# Shaping a nanobody against a PqqD family protein

The starting design is a 126-residue nanobody that lays its CDR3 loop along a strand of its target, a PqqD family protein from Actinomycetes. All structures and binding effects here are computed, and would need experiments to confirm them.

Target sequence: MSETKKPDTGTTRLQRYVSVSDVEDGMVLLDERKGRCFKLNSSGALILRALLDGLSAADVARTLVERYEVSQERAAADVAALTVELSGKGLVVV

Starting nanobody: QVQLVESGGGLVQPGGSLRLSCVASGFTPSPTIRYYMGWFRQAPGKEREGLSRIDDDDPSSTSYSDSVKGRFTISRDNAKNTVYLQMNSLKPEDTAVYYCARGSKYIQPVDGPDYWGQGTQVTVSS

Computed backbone of the complex, before any changes:
């Protein structure tokens, strides 16, 4: 069962009409409302998965820094850019 | 809004050269460092074929399909927001509509990049 959470969660969620399938090198998202299909590569899938698991943008960026040889500034920019693209395509709610 | 406008197509003899240009507008340079520009083509009765790409944030990061490697060169002039495709040693098989496209390195539609130009015709014929 769900539990009550504080109002200040910044948790990213999929739009209700979006479904996700894992694939070998990433993730596929289906917009069931418009019938459009998108693919994410491995790093994009890692970012989205972490956001959907409840990590803040800052925490996701730290995960990228730890897993890849990238700077904090680059990781934060990548997380922000993908979030904007996902929201702009109508795939997530932030 | 994002616009991509190709130019430079035309009729050329086999063995000849053409240089295609793609002027991009409507992008915010700083927030778009995770994008790439690419060239595609579609010949009559064939599926659209990816030819080359160049990353916004690393001009040395270029790639080519086997069908054009060694003959075609992608390059970029950031001051003009323009991407070029230099096509040398052209063959009749290169006859197609050529498209400029822009996509994200992380996410794209399964059928290709998000943004496309209108295309420019290249015809290689004697």

Numbering runs sequentially along each chain, without an antibody scheme. The binder's Tyr106, Gln108 and Val110 pair backbone to backbone with the target's Asn41, Lys39 and Cys37. Tyr106 also rests against the target's helices, while Ile107 sits between strand and helix. On the flanks, the binder's Arg34 and Asp114 form salt bridges with the target's Asp78 and Lys89.

Each trial makes a few swaps in the best binder so far, called the template.

## The CDR3 core and its neighbors

Trial 1 swaps tyrosine 106 to glutamine and glutamine 108 to tyrosine. With these in place, predicted binding is weaker than for the template. Glutamine lacks the ring that lay against the target's Ser43, Gly44, Ile47 and Asp78, a plausible cost, but the variant has no reliable pose in which to check this. Neither swap is kept.

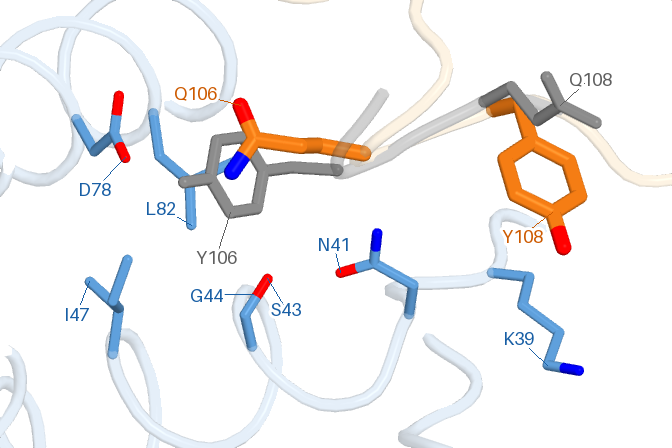
Tyrosine 106 to glutamine and glutamine 108 to tyrosine, with old side chains gray, new ones orange, and target residues including Lys39, Asn41 and Asp78 blue. Each close-up shows one of several predicted models, with close polar atoms joined by dashes; the text goes by what most predictions agree on, which may be fewer bonds.

Trial 2 swaps threonine 32 to serine in CDR1 and tyrosine 106 to phenylalanine. The computed verdict is improved binding. Phe106 gives up the hydrogen bond to the target's Asp78, keeps the backbone pairing, and trades the target's Ile47 for Leu82. The binder's Ser32 and Ile33 gain contact with the target's Val84 and Glu85. The hydroxyl at 106 looks dispensable, though either swap could supply the gain. Both enter the template.

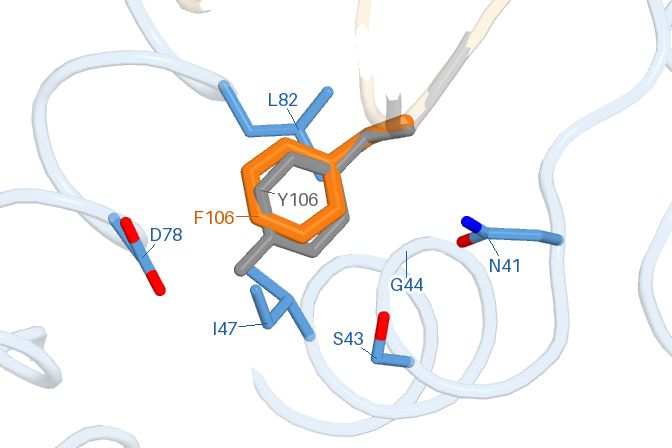
Tyrosine 106 to phenylalanine, beside the target's Ile47, Asp78 and Leu82.

Trial 3 swaps arginine 34 to serine in CDR1 and isoleucine 107 to leucine. The predicted effect on binding is unfavorable. Leu107 reaches further, to the target's Leu86 and Leu91, but Ser34 offers only a hydrogen bond to the target's Asp78, where arginine made a salt bridge. That loss or leucine's different shape may outweigh salt bridges gained elsewhere. The template stays.

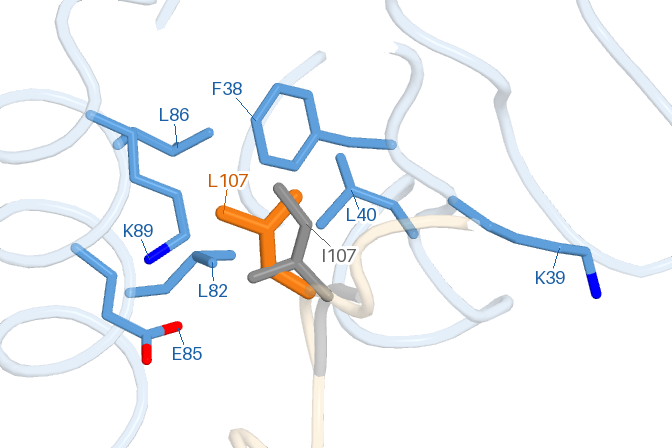
Isoleucine 107 to leucine, among the target's Phe38, Leu40 and Leu86.

Trial 4 swaps isoleucine 107 to histidine and proline 109 to phenylalanine. Introduced together, they severely compromise modelled affinity and are dropped. Both original residues touch the target's Phe38. No dependable pose emerges, but a polar ring may suit this greasy patch poorly, and losing proline may loosen the loop.

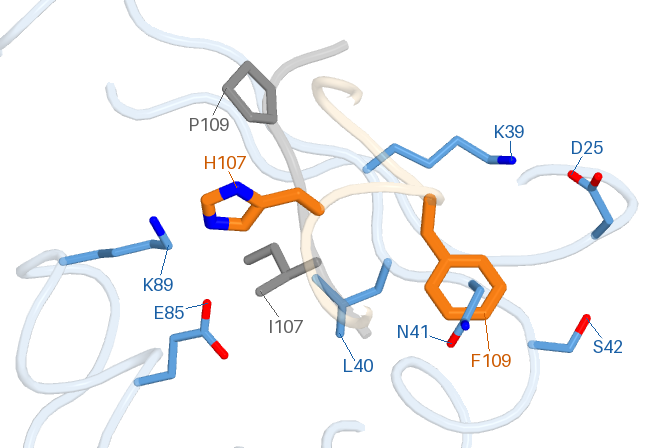
Isoleucine 107 to histidine and proline 109 to phenylalanine, laid onto the template's pose near the target's Lys39, Leu40 and Glu85.

Trial 5 swaps aspartate 58 to proline in CDR2 and proline 109 to methionine. This variant's predicted affinity is lower than the template's. Met109 still touches the target's Phe38 and adds Arg36, while Pro58 trades a salt bridge with the target's Arg74 for a backbone hydrogen bond. The lost charge pair or altered loop stiffness could be responsible, and neither swap is retained.

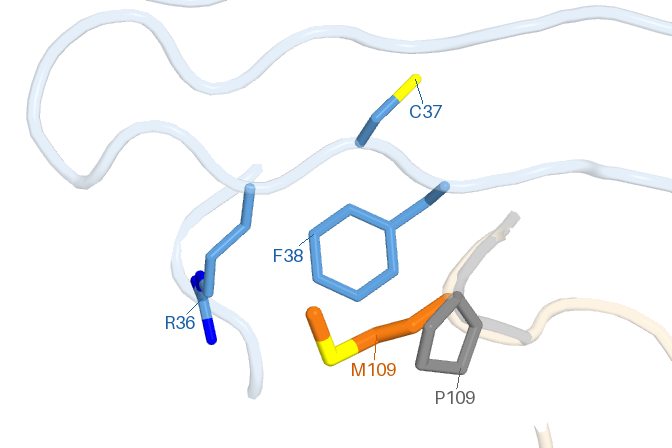
Proline 109 to methionine, next to the target's Arg36, Cys37 and Phe38.

## Between the target's strand and helices

Trial 6 swaps aspartate 57 to phenylalanine in CDR2, serine 104 to asparagine and glutamine 108 to glutamate. With all three, the binder roughly matches the template in predicted binding. Glu108 keeps the pairing with the target's Lys39, which uses only backbone atoms. Removing Asp57 ends a like-charge approach to the target's Asp78, but Asn104 only grazes the target's Glu85, where serine made a hydrogen bond. Gains and losses may cancel, and the template is unchanged.

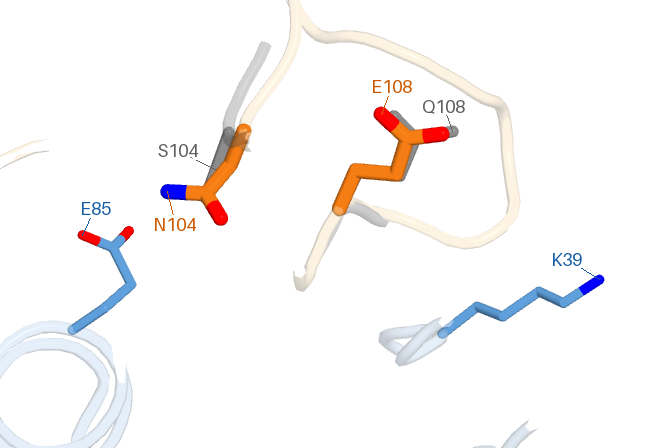
Glutamine 108 to glutamate and serine 104 to asparagine, with the target's Lys39 and Glu85.

Trial 7 swaps serine 104 to tyrosine and lysine 105 to asparagine. With this pair, binding is expected to be far weaker than for the template. The original residues hydrogen bond to the target's Glu85 and Asn41, the latter through the backbone. Tyrosine may be too bulky here, though the variant cannot be placed with confidence. Both swaps are discarded.

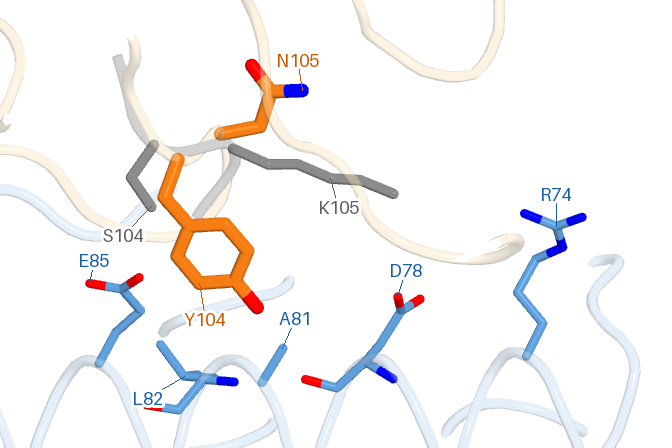
Lysine 105 to asparagine and serine 104 to tyrosine, near the target's Arg74, Asp78 and Glu85.

Trial 8 swaps phenylalanine 106 to threonine and isoleucine 107 to tyrosine. The computed verdict is much worse binding, so the template stands. The new contacts are uncertain, but threonine probably covers less of the target's helices than the ring did, and tyrosine may crowd the space beside the target's Phe38 and Leu40.

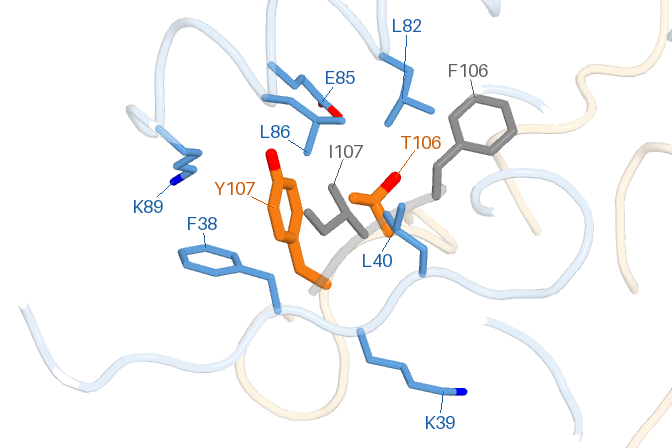
Isoleucine 107 to tyrosine and phenylalanine 106 to threonine, with the target's Phe38, Leu40 and Leu82.

Trial 9 swaps proline 29 to arginine in CDR1 and isoleucine 107 to leucine. The modelled effect is unfavorable, and neither is kept. Position 29 makes no lasting target contact before or after. Leu107 retains isoleucine's partners and adds the target's Leu86, so the contacts do not explain the decline. Isoleucine's branching near the backbone, which suits extended strands, may matter.

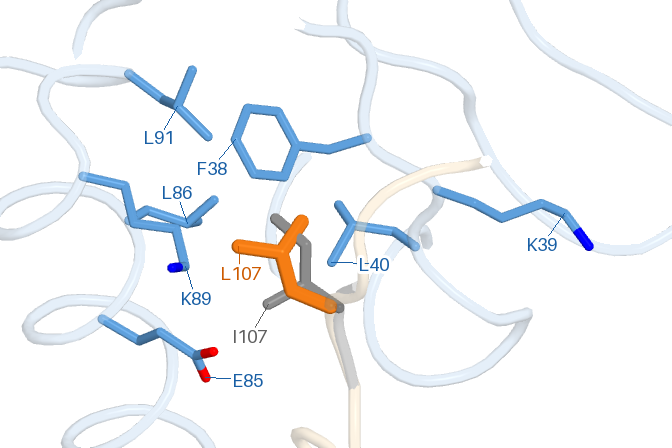
Isoleucine 107 to leucine, with the target's Phe38, Leu40, Leu86 and Lys89.

Trial 10 swaps phenylalanine 106 to glutamate and isoleucine 107 to arginine. Once introduced, they sharply reduce predicted affinity and leave no trustworthy pose. In the template's arrangement, glutamate would face the target's Asp78 and arginine its Lys89, presumably replacing hydrophobic packing with repulsion. The template holds.

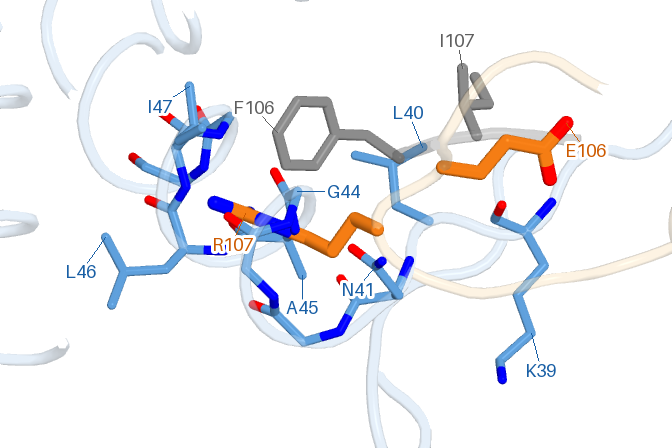
Phenylalanine 106 to glutamate and isoleucine 107 to arginine, laid onto the template's pose with the target's Lys39 through Arg49.

Trial 11 swaps isoleucine 33 to threonine, aspartate 57 to threonine and phenylalanine 106 to leucine. The variant has lower computed affinity and is set aside. Leu106 still touches the target's Asp78 and Leu82, but loses Ser43, Gly44 and the backbone pairing with Asn41. Thr33 lets go of the target's Glu85, and Thr57 only brushes its Arg74. A ring at 106 may help seat the backbone, though three simultaneous swaps blur the cause.

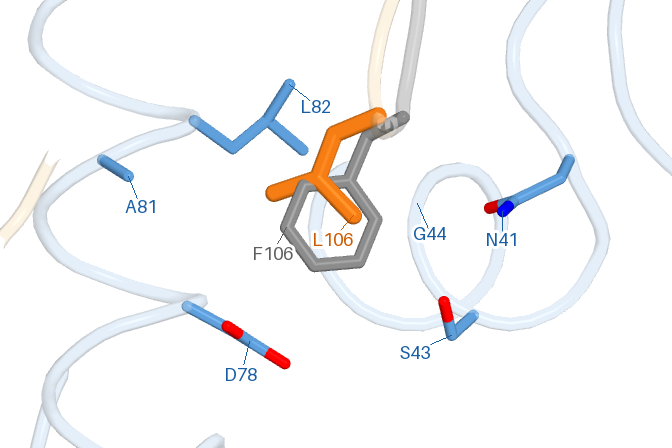
Phenylalanine 106 to leucine, with the target's Asn41, Ser43, Gly44, Asp78 and Leu82.

## The charged helix face and the adjoining strand

Trial 12 swaps serine 104 to asparagine and lysine 105 to isoleucine. With both in place, the binder is predicted to outperform the template by a wide margin. Ile105 keeps the backbone hydrogen bond to the target's Asn41 while removing a positive charge near its Arg74. Asn104 lies against the target's Glu85, which the binder's Tyr35 now touches and hydrogen bonds. Charge relief and this new arrangement may both contribute, although Asn104 brought no net gain alongside other swaps in trial 6. Both swaps join the template.

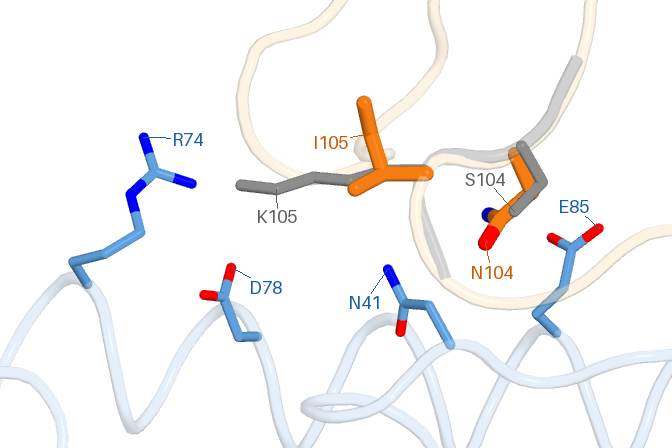
Lysine 105 to isoleucine and serine 104 to asparagine, with the target's Asn41, Arg74 and Glu85.

Trial 13 swaps asparagine 104 to serine and phenylalanine 106 to tyrosine. With these starting residues restored, predicted binding is far weaker than for the template. Their hydrogen bonds to the target's Glu85 and Asp78 return, but the binder's Tyr35 loses its hold on Glu85, which may be worth more. Neither reversal is kept.

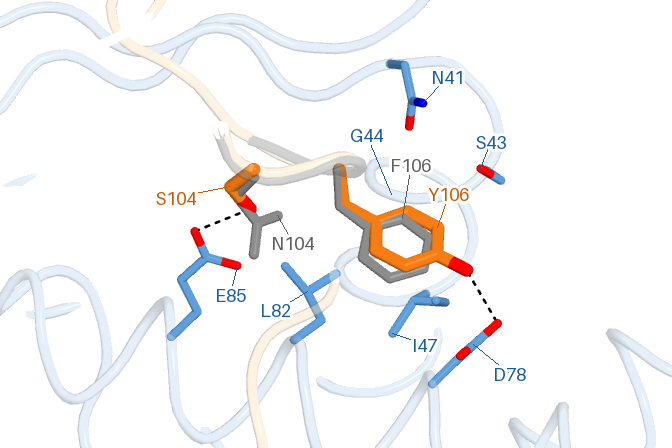
Phenylalanine 106 to tyrosine and asparagine 104 to serine, beside the target's Asp78, Leu82 and Glu85.

Trial 14 swaps aspartate 57 to asparagine and serine 61 to alanine, both in CDR2. The modelled verdict is greatly worsened binding, and the template stays. In this template Asp57 forms a salt bridge with the target's Arg74, which neutral asparagine cannot make. Position 61 has no stable target contact either way, making the lost bridge the likelier cause, though an earlier template tolerated losing Asp57 in trial 6.

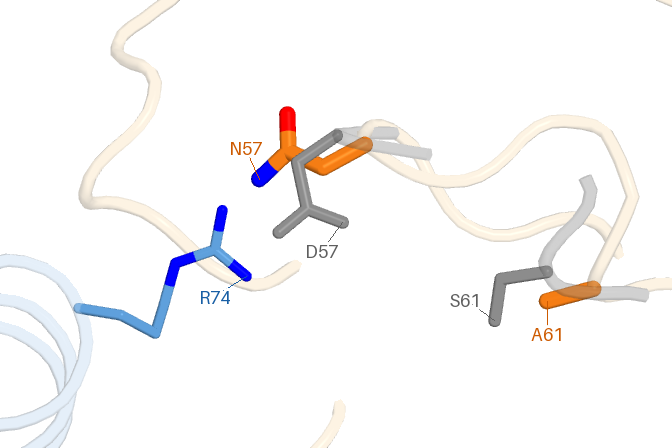
Aspartate 57 to asparagine and serine 61 to alanine, with the target's Arg74.

Trial 15 swaps arginine 34 to glutamine and asparagine 104 to valine. The predicted effect is strongly unfavorable, so both are dropped. The pose is too uncertain to read, but glutamine cannot replace the salt bridge to the target's Asp78, and valine offers no polar group to its Glu85.

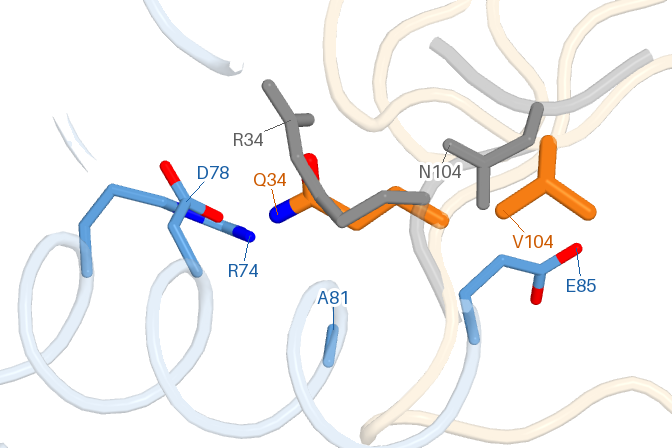
Arginine 34 to glutamine and asparagine 104 to valine, laid onto the template's pose by the target's Arg74, Asp78 and Glu85.

Trial 16 swaps asparagine 104 to serine and isoleucine 107 to leucine. Introduced into the binder, they badly compromise computed affinity. Leu107 shifts from the target's Leu82 and Lys89 toward Leu86 and Leu91. The binder's Tyr35 releases the target's Glu85, and Ile105 loses its bond to the target's Asn41. New salt bridges to the target's Arg36 apparently cannot compensate, and the template remains.

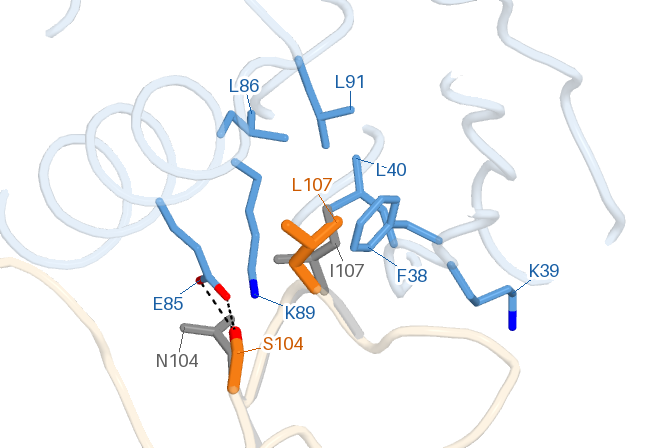
Isoleucine 107 to leucine and asparagine 104 to serine, among the target's Phe38, Glu85, Leu86 and Leu91.

Trial 17 swaps tyrosine 35 to valine in CDR1 and isoleucine 105 to leucine. This variant's expected affinity is far lower, and it is not kept. Leu105 preserves the backbone bond to the target's Asn41, whereas Val35 loses both the packing and the hydrogen bond with its Glu85. That points toward Tyr35, without excluding a cost from leucine.

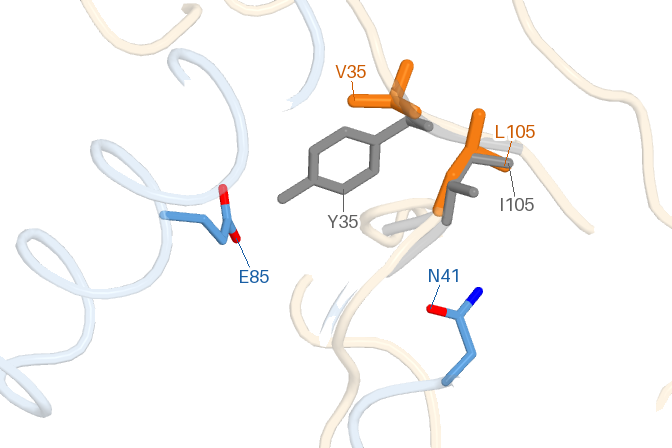
Isoleucine 105 to leucine and tyrosine 35 to valine, with the target's Asn41 and Glu85.

Trial 18 swaps asparagine 104 to serine and proline 109 to leucine. With these in place, the binder falls far short of the template in predicted binding. Leu109 touches the target's Phe38 as proline did, but Phe106 slips off the target's Gly44 and Tyr35 again leaves its Glu85. In this template, Asn104 seems to help position Tyr35. Both swaps are dropped.

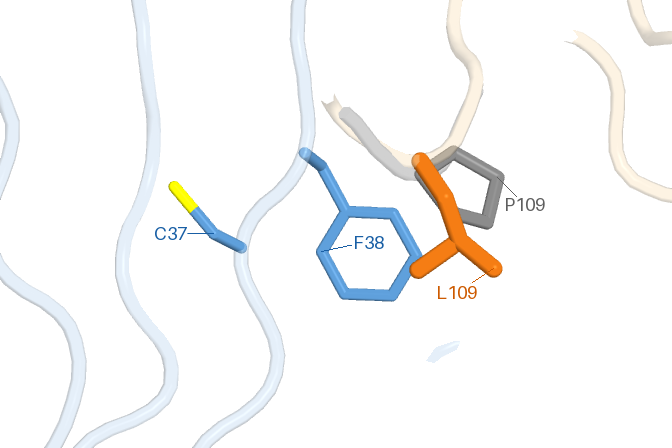
Proline 109 to leucine, beside the target's Cys37 and Phe38.

## The outskirts of CDR1 and CDR2

Trial 19 swaps proline 29 to phenylalanine, isoleucine 33 to serine and serine 61 to alanine. With all three, predicted binding is stronger than for the template. Ile33 only skimmed the target's Ala81, none of the new residues holds a target contact, and the binder's Ile107 stops touching the target's Glu85. The contacts leave this gain unexplained, but the swaps are kept.

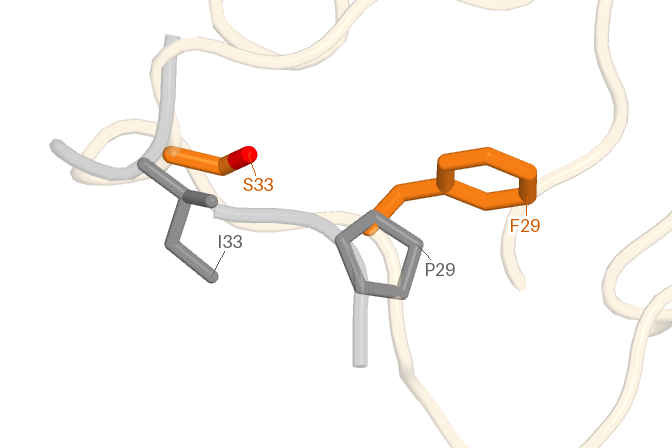
Isoleucine 33 to serine and proline 29 to phenylalanine, with no target residue close enough to draw.

## The whole interface

The design from trial 19 is the best overall, with a confidently modelled interface and far better predicted binding than the start. It carries Phe29, Ser32, Ser33, Ala61, Asn104, Ile105 and Phe106.

Final nanobody: QVQLVESGGGLVQPGGSLRLSCVASGFTFSPSSRYYMGWFRQAPGKEREGLSRIDDDDPSATSYSDSVKGRFTISRDNAKNTVYLQMNSLKPEDTAVYYCARGNIFIQPVDGPDYWGQGTQVTVSS

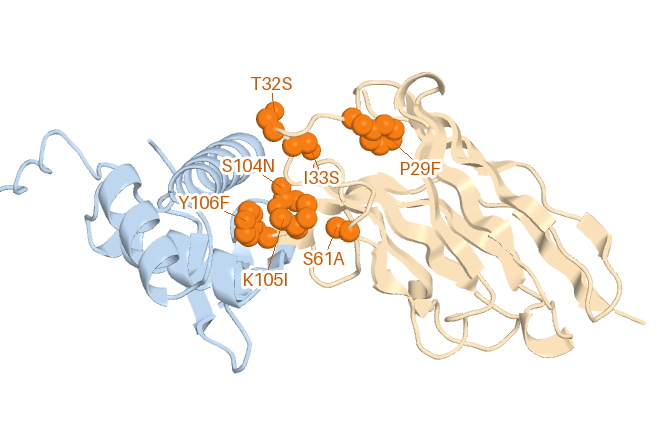
The final complex, with the target pale blue, the binder pale orange and side chains that differ from the start as orange spheres.

The predictions favor a CDR3 whose backbone pairs with the target's Cys37, Lys39 and Asn41, supported by a hydrophobic core. That means phenylalanine at 106 against the helices, isoleucine at 107 on the target's Phe38 and Leu40, and proline at 109 alongside. Position 108 works through its backbone and appears to tolerate glutamate.

Along the charged helix, they favor the binder's positive Arg34 opposite the target's Asp78, its negative Asp57 opposite Arg74, and its Tyr35 and Asn104 together at Glu85, with an uncharged isoleucine at 105. They disfavor polar or charged replacements in the core, leucine at 106 or 107 even where it touches more of the target, a positive charge at 105, and swaps that pull Tyr35 away from the target's Glu85. Because every trial combines swaps, each of these preferences is an inference from the overall pattern.